User: Which surface does this antibody Fv cover on its target, the BRCT domain of DNA ligase from Protochlamydia amoebophila?

Target: FTNHAFQGKIFVLTGSLEHYTRQSAASLIKERGGKVSDSVSRKTNYVVAGAEPGSKLDKARTLGIPVLNEKEFISLCH

Starting design: VH: EVTLKESGPALVKPTQTLTLTCTFSGFSLTTDDIGVGWIRQPPGKALEWLANIWLDDEKFYNPSLKNRLTISKDTSKNQVVLTMTNMDPVDTATYYCARSLPVLFSVWGQGTMVTVSS VL: DIQMTQSPSSLSASVGDRVTITCLASEDINGLLAWYQQKPGKAPKLLIYAAHNLQSGVPSRFSGSGSGTDYTLTISSLQPEDFATYYCQQGDWSSSTFGGGTKVEIK

A model of the two together, with the target as the first chain:
Amino acid sequence: FTNHAFQGKIFVLTGSLEHYTRQSAASLIKERGGKVSDSVSRKTNYVVAGAEPGSKLDKARTLGIPVLNEKEFISLCH
Amino acid sequence: EVTLKESGPALVKPTQTLTLTCTFSGFSLTTDDIGVGWIRQPPGKALEWLANIWLDDEKFYNPSLKNRLTISKDTSKNQVVLTMTNMDPVDTATYYCARSLPVLFSVWGQGTMVTVSS
Amino acid sequence: DIQMTQSPSSLSASVGDRVTITCLASEDINGLLAWYQQKPGKAPKLLIYAAHNLQSGVPSRFSGSGSGTDYTLTISSLQPEDFATYYCQQGDWSSSTFGGGTKVEIK
């Protein structure tokens, strides 16, 4: 069942996930009403960080934006 | 070091308009993703968010008070101004300005007490 | 509007006690929660952001937990300097809501 758990939420994906491609992770977000952005800004709600995350993780920490690992992200998806 | 300081009248009569100025240093509103917020606290009561202003002049107000609030900035002076119309004794509170990050208030001013009475 | 219900409104505890404070959101806030400490006559000070993250310089006896609508601040061993009022706050770049506060007093 599709839900709207991420309605109005903006995600940034960074680094490589173990079990999802960038495209498939983005699909999970969009199916739940979320949006994916290429850059971290004050409007970013979550950063999903895989292996080898770069400057996007650093900016998220500086702005106090929640950072999720793959397991935490999938848990939010149900 | 980041600091903020509130200034304005300590006493306001009912129906008058309150104007508060936040003067800050150690950061500027020319940087993406940093803003200034206003929060008030009636004596012995909880914190109540009032308004935020961001770099691109985007502004947000507490919905219950939005018809009474106006926030503006002067980036050349490192100042943010809050105006609140039609003051009432229930608006008696300490008013704080704070540096705002997207989901939190990282540094707060010392606060200024505003009393509304005849 | 998201309503935040904080409990208890006050509590008494002794130095060394484990203290828990809860904050209940009226809807799922997805971990977008901060905790603040306020001592009498002072401005609030940030303790925890994004539900679980300790702000730099905050002692490790403070921790945050929770998800969805239910969040908890824990002080594992209360110290004399921890007697204060604590507030939870949810929000994003467009709005903020504070809980009603919890006053922690010496027993």

Model: It mainly covers the target's loop from Ser41 toward strand residue Tyr46, and the helix end and loop from Leu63 to Pro66. Heavy-chain Asp33, Trp54, Asp56, Glu58 and Pro102 surround target Arg42, together with light-chain Trp93. Heavy-chain CDR-H3 rests on target Leu63, and the light chain covers target Gly64 and Pro66.

Numbering is sequential along each chain, following no antibody scheme. Every structure here, and every gain, loss or tie, is a computational estimate rather than a measurement. Each mutant is built on and compared with the incumbent, the best design so far.

User: Does mutating light-chain asparagine 30 to leucine and aspartate 92 to leucine reduce binding?

Model: Yes, it sharply reduces predicted binding. Asn30, in CDR-L1, lies against target Tyr46 and hydrogen-bonds to it through its own backbone, while Asp92, in CDR-L3, has no consistent target contact. The mutant cannot be placed reliably on the target, and neither leucine can be blamed separately.

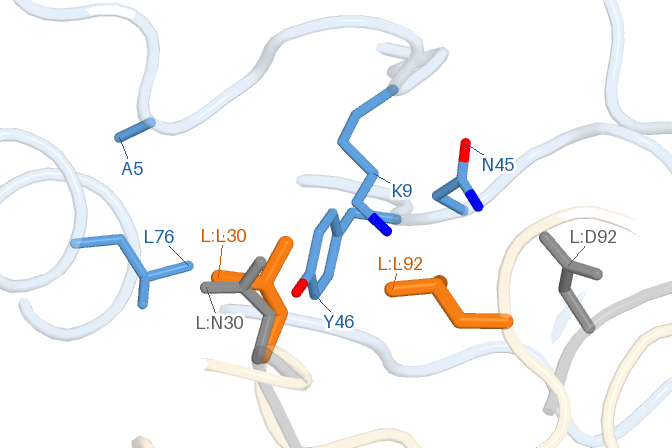
Light-chain asparagine 30 to leucine and aspartate 92 to leucine, overlaid on the incumbent's pose, with old side chains gray, new ones orange and target residues including Lys9, Asn45 and Tyr46 blue. Here and below, any dashes link polar atoms that lie close in one sampled model; some don't hold up in repeat predictions, and the text doesn't count them.

User: Does the mutant with heavy-chain aspartate 33 to asparagine and tryptophan 54 to tyrosine outperform the incumbent?

Model: No, it is predicted to underperform badly. Asp33, in CDR-H1, touches target Ser41, Arg42 and Leu63, hydrogen-bonds to the Arg42 backbone and forms a salt bridge with Lys59. Trp54, in CDR-H2, leans on Arg42. Losing a charge and shrinking a ring may loosen this cluster, but no dependable complex emerges to show how.

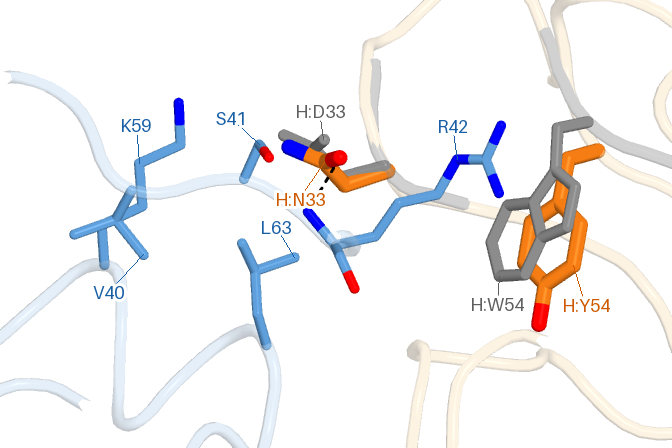
Heavy-chain aspartate 33 to asparagine and tryptophan 54 to tyrosine, with target Ser41, Arg42, Lys59 and Leu63.

User: Does light-chain leucine 32 to arginine weaken the interaction?

Model: No, the modelled interaction tightens, and this mutant becomes the incumbent. Leucine at this CDR-L1 position only rests on target Pro66. Arginine keeps that contact and hydrogen-bonds to the backbone of target Thr44 and Asn45, while heavy-chain Val103 settles against target Gly64. These gains apparently outweigh losing light-chain Asn30's bond to Tyr46 and heavy-chain Asp33's packing against Arg42.

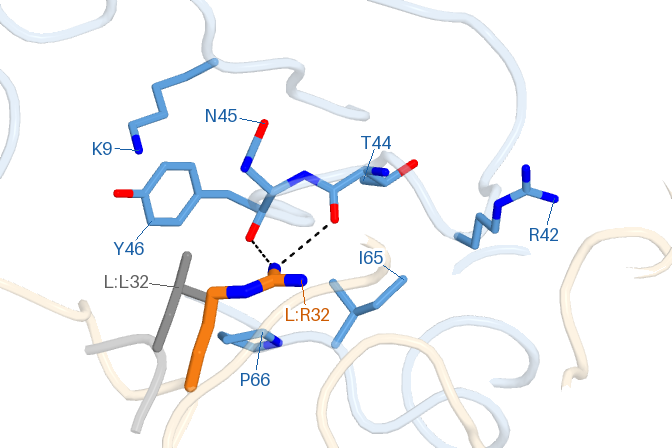
Light-chain leucine 32 to arginine, with target Thr44, Asn45 and Pro66.

User: What happens with heavy-chain tryptophan 54 to tyrosine plus light-chain arginine 32 to methionine?

Model: Binding is expected to deteriorate. Tyrosine still lies against target Arg42, but methionine loses the backbone hydrogen bonds and only grazes target Asn45 and Pro66. Light-chain Ala50 regains contact with Pro66. The lost bonds are a plausible cause, though this pair doesn't separate the two mutations.

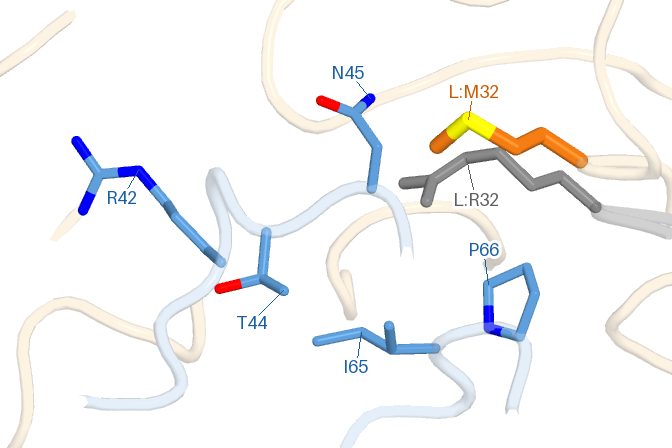
Light-chain arginine 32 to methionine, with target Thr44, Asn45 and Pro66.

User: Do heavy-chain glutamate 58 to glutamine and leucine 101 to serine reduce binding?

Model: Yes, predicted binding falls steeply. Glu58, in CDR-H2, forms salt bridges with target Arg42 and Lys43, and Leu101, in CDR-H3, sits on target Leu63. The mutant gives up a charge and a hydrophobic side chain and finds no convincing fit. Either loss could be responsible.

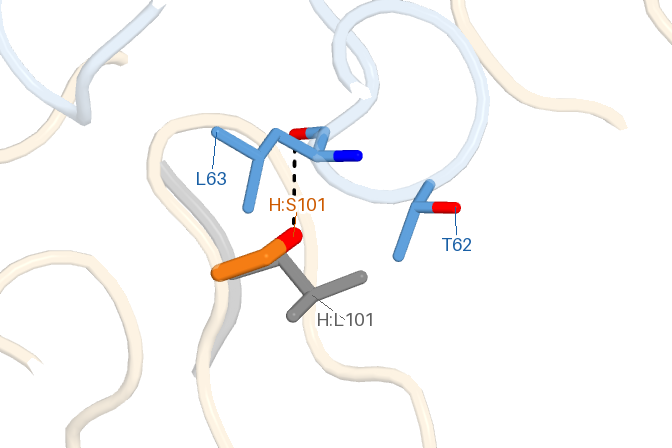
Heavy-chain leucine 101 to serine, with target Thr62 and Leu63.

User: Is it correct to say that heavy-chain valine 103 to aspartate beats the incumbent?

Model: No, it underperforms in the prediction. Valine, in CDR-H3, fits against target Gly64, whereas aspartate merely brushes Gly64, Ile65 and Pro66. Light-chain Arg32 also loses its bond to target Thr44. A carboxylate probably finds little to repay shedding its water on this uncharged stretch.

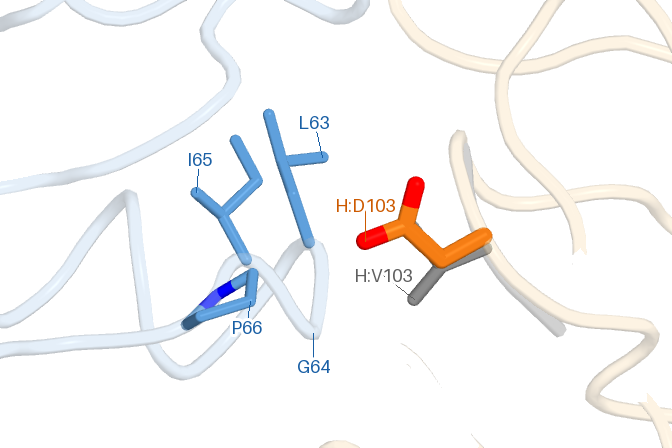
Heavy-chain valine 103 to aspartate, with target Gly64, Ile65 and Pro66.

User: Does light-chain arginine 32 to methionine, by itself, weaken the interaction?

Model: Yes, it weakens the computed interaction. Methionine stays against target Pro66, joined by light-chain Ala50, but its side chain cannot donate hydrogen bonds to target Thr44 or Asn45. With the mutation isolated, length without a polar tip seems insufficient.

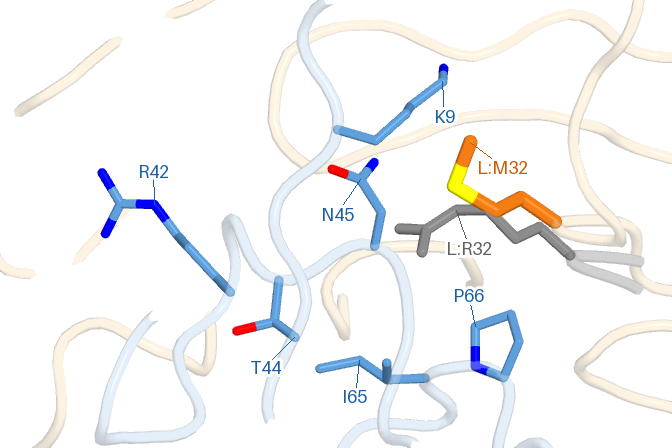
Light-chain arginine 32 to methionine, with target Lys9, Thr44, Asn45 and Pro66.

User: What happens when the binder carries light-chain arginine 32 to isoleucine?

Model: Predicted binding deteriorates severely, leaving no trustworthy pose. Isoleucine cannot replace arginine's bonds to the target backbone. Its branching near the main chain may be why it fares worse than methionine, though no contacts confirm that.

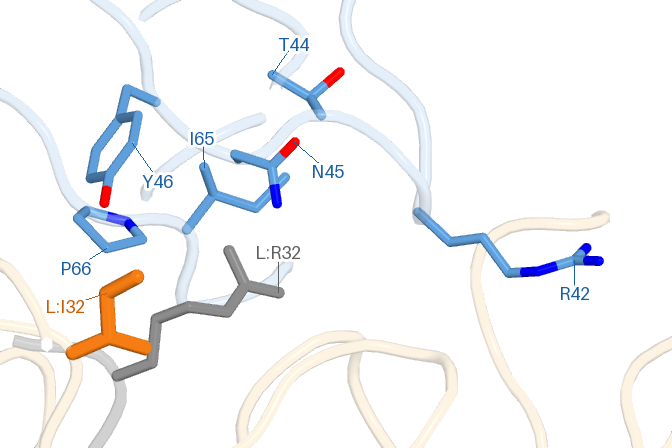
Light-chain arginine 32 to isoleucine, with target Thr44, Asn45 and Pro66.

User: Do heavy-chain aspartate 32 to alanine and light-chain arginine 32 to tyrosine reduce binding?

Model: Yes, they reduce modelled binding. In the incumbent, the backbone of heavy-chain Asp32, in CDR-H1, hydrogen-bonds to target Arg42; alanine makes no lasting contact. The tyrosine hydrogen-bonds to target Asn45 and lies against it and Pro66, but misses Thr44. Added packing from heavy-chain Asp33 and light-chain Ala50 doesn't compensate, and either mutation could carry the cost.

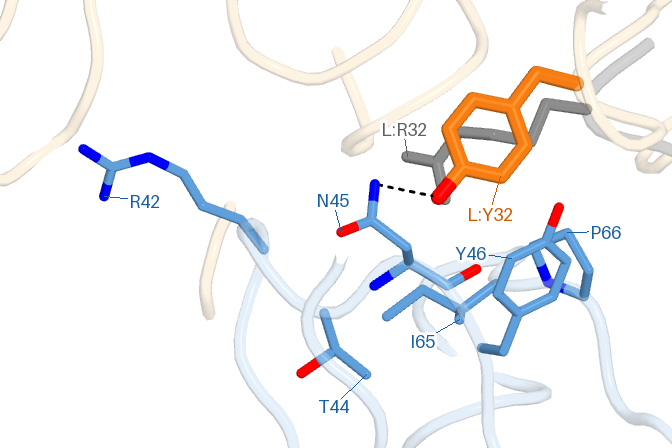
Light-chain arginine 32 to tyrosine, with target Thr44, Asn45 and Pro66.

User: Does the mutant with light-chain arginine 32 to lysine outperform the incumbent?

Model: No, it is computed to underperform. Lysine keeps the charge and the contact with target Pro66, and heavy-chain Pro102 picks up target Ile65, but both backbone hydrogen bonds disappear. This suggests that arginine's broad guanidinium group, with its several donors, matters beyond its charge.

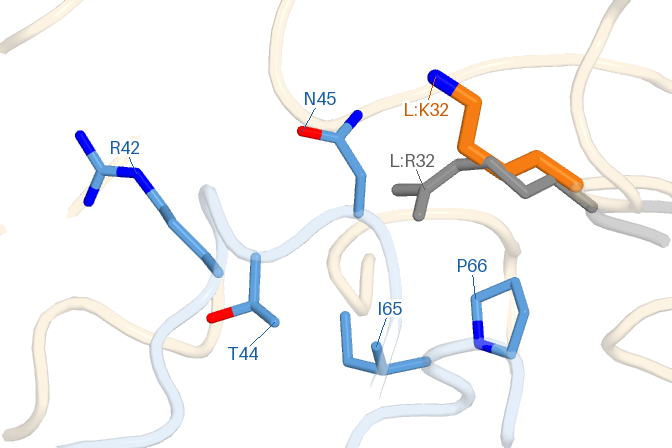
Light-chain arginine 32 to lysine, with target Thr44, Asn45 and Pro66.

User: Does heavy-chain proline 102 to serine weaken the interaction?

Model: No, the predicted interaction is essentially unaffected, so the incumbent stays. Proline, in CDR-H3, presses on target Arg42 and Leu63. Serine keeps the Arg42 contact and hydrogen-bonds to both residues' backbones, using its own backbone for Leu63.

Elsewhere, heavy-chain Asp33 switches its salt bridge from target Lys59 to Arg42, and light-chain Asn30 recovers its bond to Tyr46. However, heavy-chain Asp32 and light-chain Arg32 lose bonds to target Arg42 and Asn45, respectively. The exchanges appear to cancel.

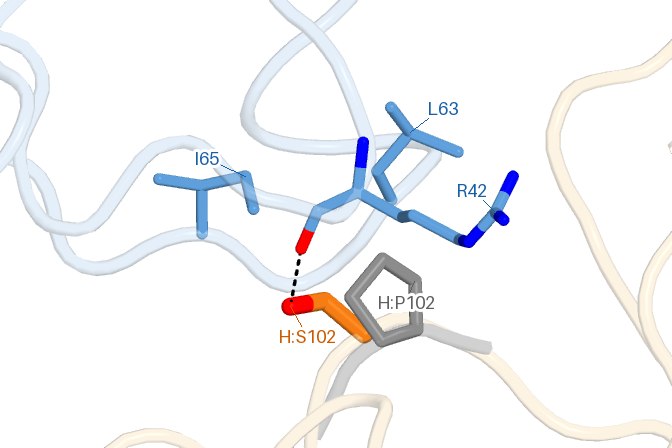
Heavy-chain proline 102 to serine, with target Arg42, Leu63 and Ile65.

User: What happens to binding with light-chain glycine 31 to leucine?

Model: Binding is expected to improve, making this the incumbent. Glycine, in CDR-L1, hardly reaches target Pro66, while leucine nestles against it, as does light-chain Ala50. Light-chain Arg32 gives up its Pro66 contact and Asn45 bond, so better nonpolar cover of the proline ring is the likely benefit.

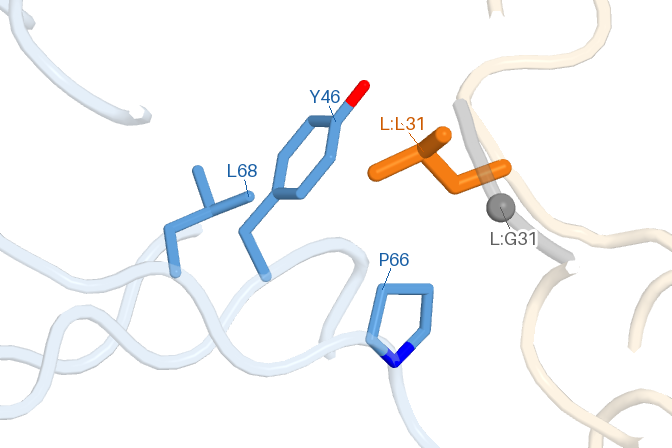
Light-chain glycine 31 to leucine, with target Tyr46, Pro66 and Leu68.

User: Does heavy-chain proline 102 to leucine reduce binding?

Model: Yes, it greatly reduces computed binding. Leucine keeps target Arg42 and Leu63 and adds Ile65, while heavy-chain Asp33 loses target Ser41 and light-chain Arg32 regains Pro66. These contacts don't explain so large a drop; crowding or an altered loop shape might.

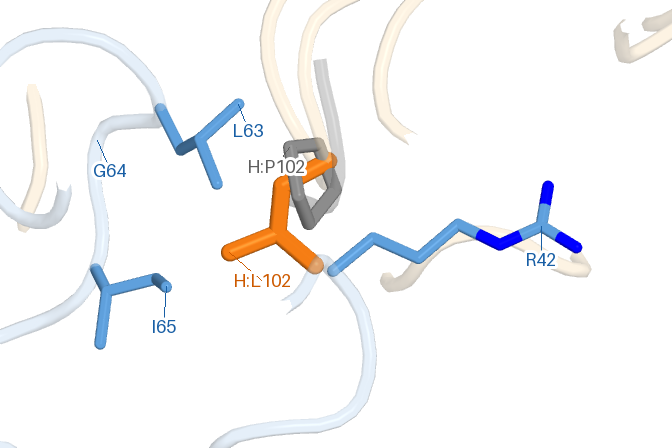
Heavy-chain proline 102 to leucine, with target Arg42, Leu63 and Ile65.

User: Is it correct that heavy-chain tryptophan 54 to aspartate improves on the incumbent?

Model: No, it is predicted to fall far behind, with no credible binding arrangement. An acid might seem a natural partner for target Arg42, but heavy-chain Asp56 and Glu58 already supply that charge. Tryptophan probably provides something they cannot, a broad face for the arginine to lie against.

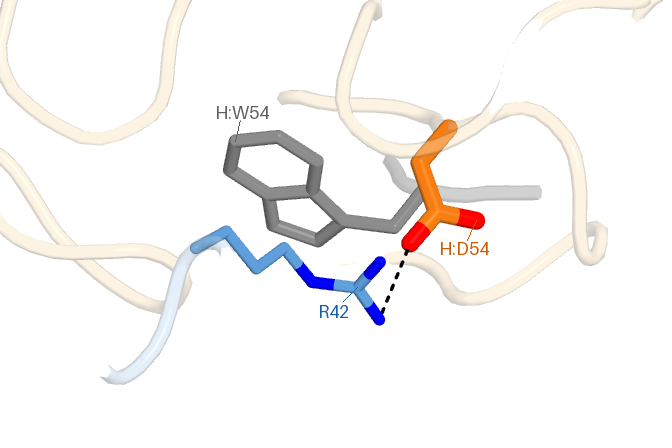
Heavy-chain tryptophan 54 to aspartate, with target Arg42.

User: Do heavy-chain proline 102 to serine and valine 103 to tyrosine together weaken the interaction?

Model: No, the modelled interaction tightens, and both pass into the incumbent. Serine touches target Arg42 and hydrogen-bonds to its backbone, without proline's Leu63 contact. Tyrosine keeps valine's contact with target Gly64 and adds a bond to its backbone. Heavy-chain Asp33 again turns from Lys59 to Arg42, heavy-chain Asp32 loses its bond, and light-chain Asn30 shifts its packing from target Tyr46 to Lys9. Serine alone is neutral in an earlier background, so the gain may come from tyrosine or from the combination.

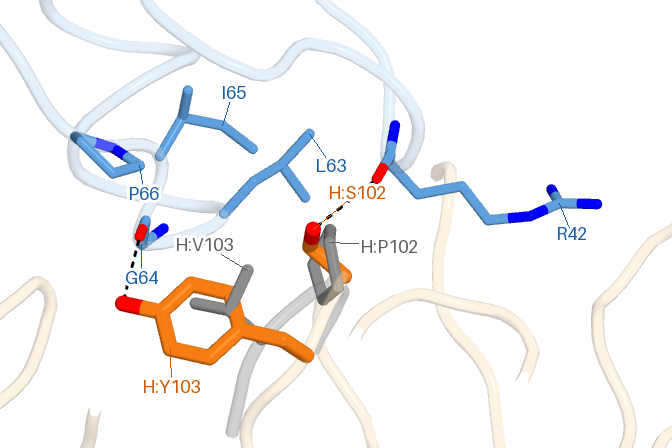
Heavy-chain proline 102 to serine and valine 103 to tyrosine, with target Arg42, Leu63 and Gly64.

User: What happens with heavy-chain tyrosine 103 to glutamine?

Model: Predicted binding deteriorates. Glutamine rests on target Pro66 and loses both the packing and the hydrogen bond at Gly64. Together with the aspartate mutant, this suggests that the position needs a snug fit against Gly64.

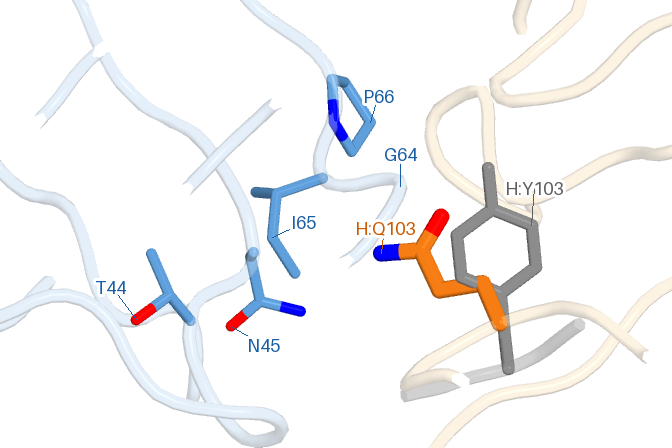
Heavy-chain tyrosine 103 to glutamine, with target Gly64, Ile65 and Pro66.

User: Does heavy-chain leucine 55 to isoleucine reduce binding?

Model: No, computed binding holds, and the incumbent keeps leucine. Either side chain at this CDR-H2 position only skims target Arg42, so rearranging the branch presumably changes little.

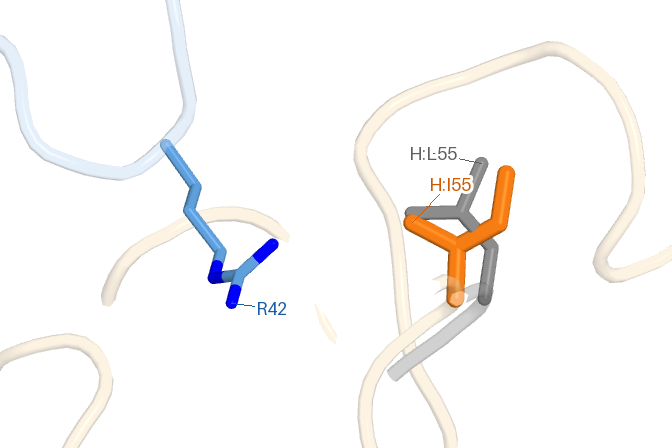
Heavy-chain leucine 55 to isoleucine, with target Arg42.

User: Which design ranks highest overall?

Model: The one with light-chain Leu31 and Arg32 and heavy-chain Ser102 and Tyr103. It is predicted to bind far better than the start, with a confidently modelled interface.

Its sequence: VH: EVTLKESGPALVKPTQTLTLTCTFSGFSLTTDDIGVGWIRQPPGKALEWLANIWLDDEKFYNPSLKNRLTISKDTSKNQVVLTMTNMDPVDTATYYCARSLSYLFSVWGQGTMVTVSS VL: DIQMTQSPSSLSASVGDRVTITCLASEDINLRLAWYQQKPGKAPKLLIYAAHNLQSGVPSRFSGSGSGTDYTLTISSLQPEDFATYYCQQGDWSSSTFGGGTKVEIK

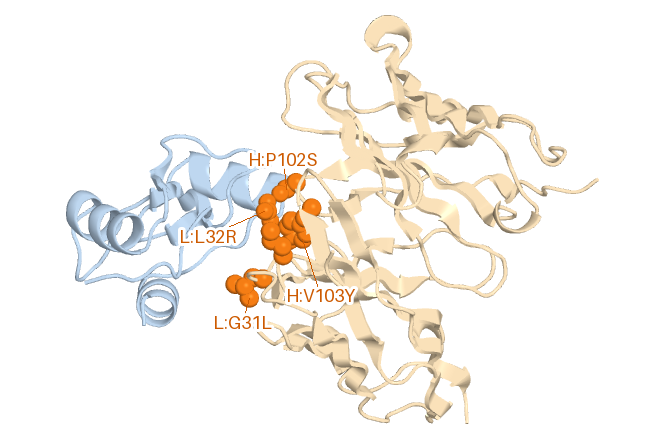
The whole final complex, with the target pale blue, the binder pale orange and side chains that differ from the start as orange spheres.

User: What does this target want from a binder?

Model: The predictions favor enclosing target Arg42 and neighboring Lys43 with both acids and aromatic faces: heavy-chain Asp33, Asp56, Glu58 and Trp54, plus light-chain Trp93. They favor hydrogen bonds to exposed target backbone, with light-chain Arg32 reaching Arg42 and Thr44, heavy-chain Ser102 reaching Arg42, and heavy-chain Tyr103 reaching Gly64. Nonpolar side chains complete the interface, with heavy-chain Leu101 on target Leu63 and light-chain Leu31 and Ala50 on target Pro66.

They disfavor replacing light-chain Arg32, even with lysine. On the heavy chain, they disfavor aspartate at 54, leucine in place of compact proline or serine at 102, and aspartate or glutamine at 103. The evidence for keeping heavy-chain Asp33, Glu58 and Leu101 and light-chain Asn30 rests on contacts and paired mutations, so their individual importance is less certain.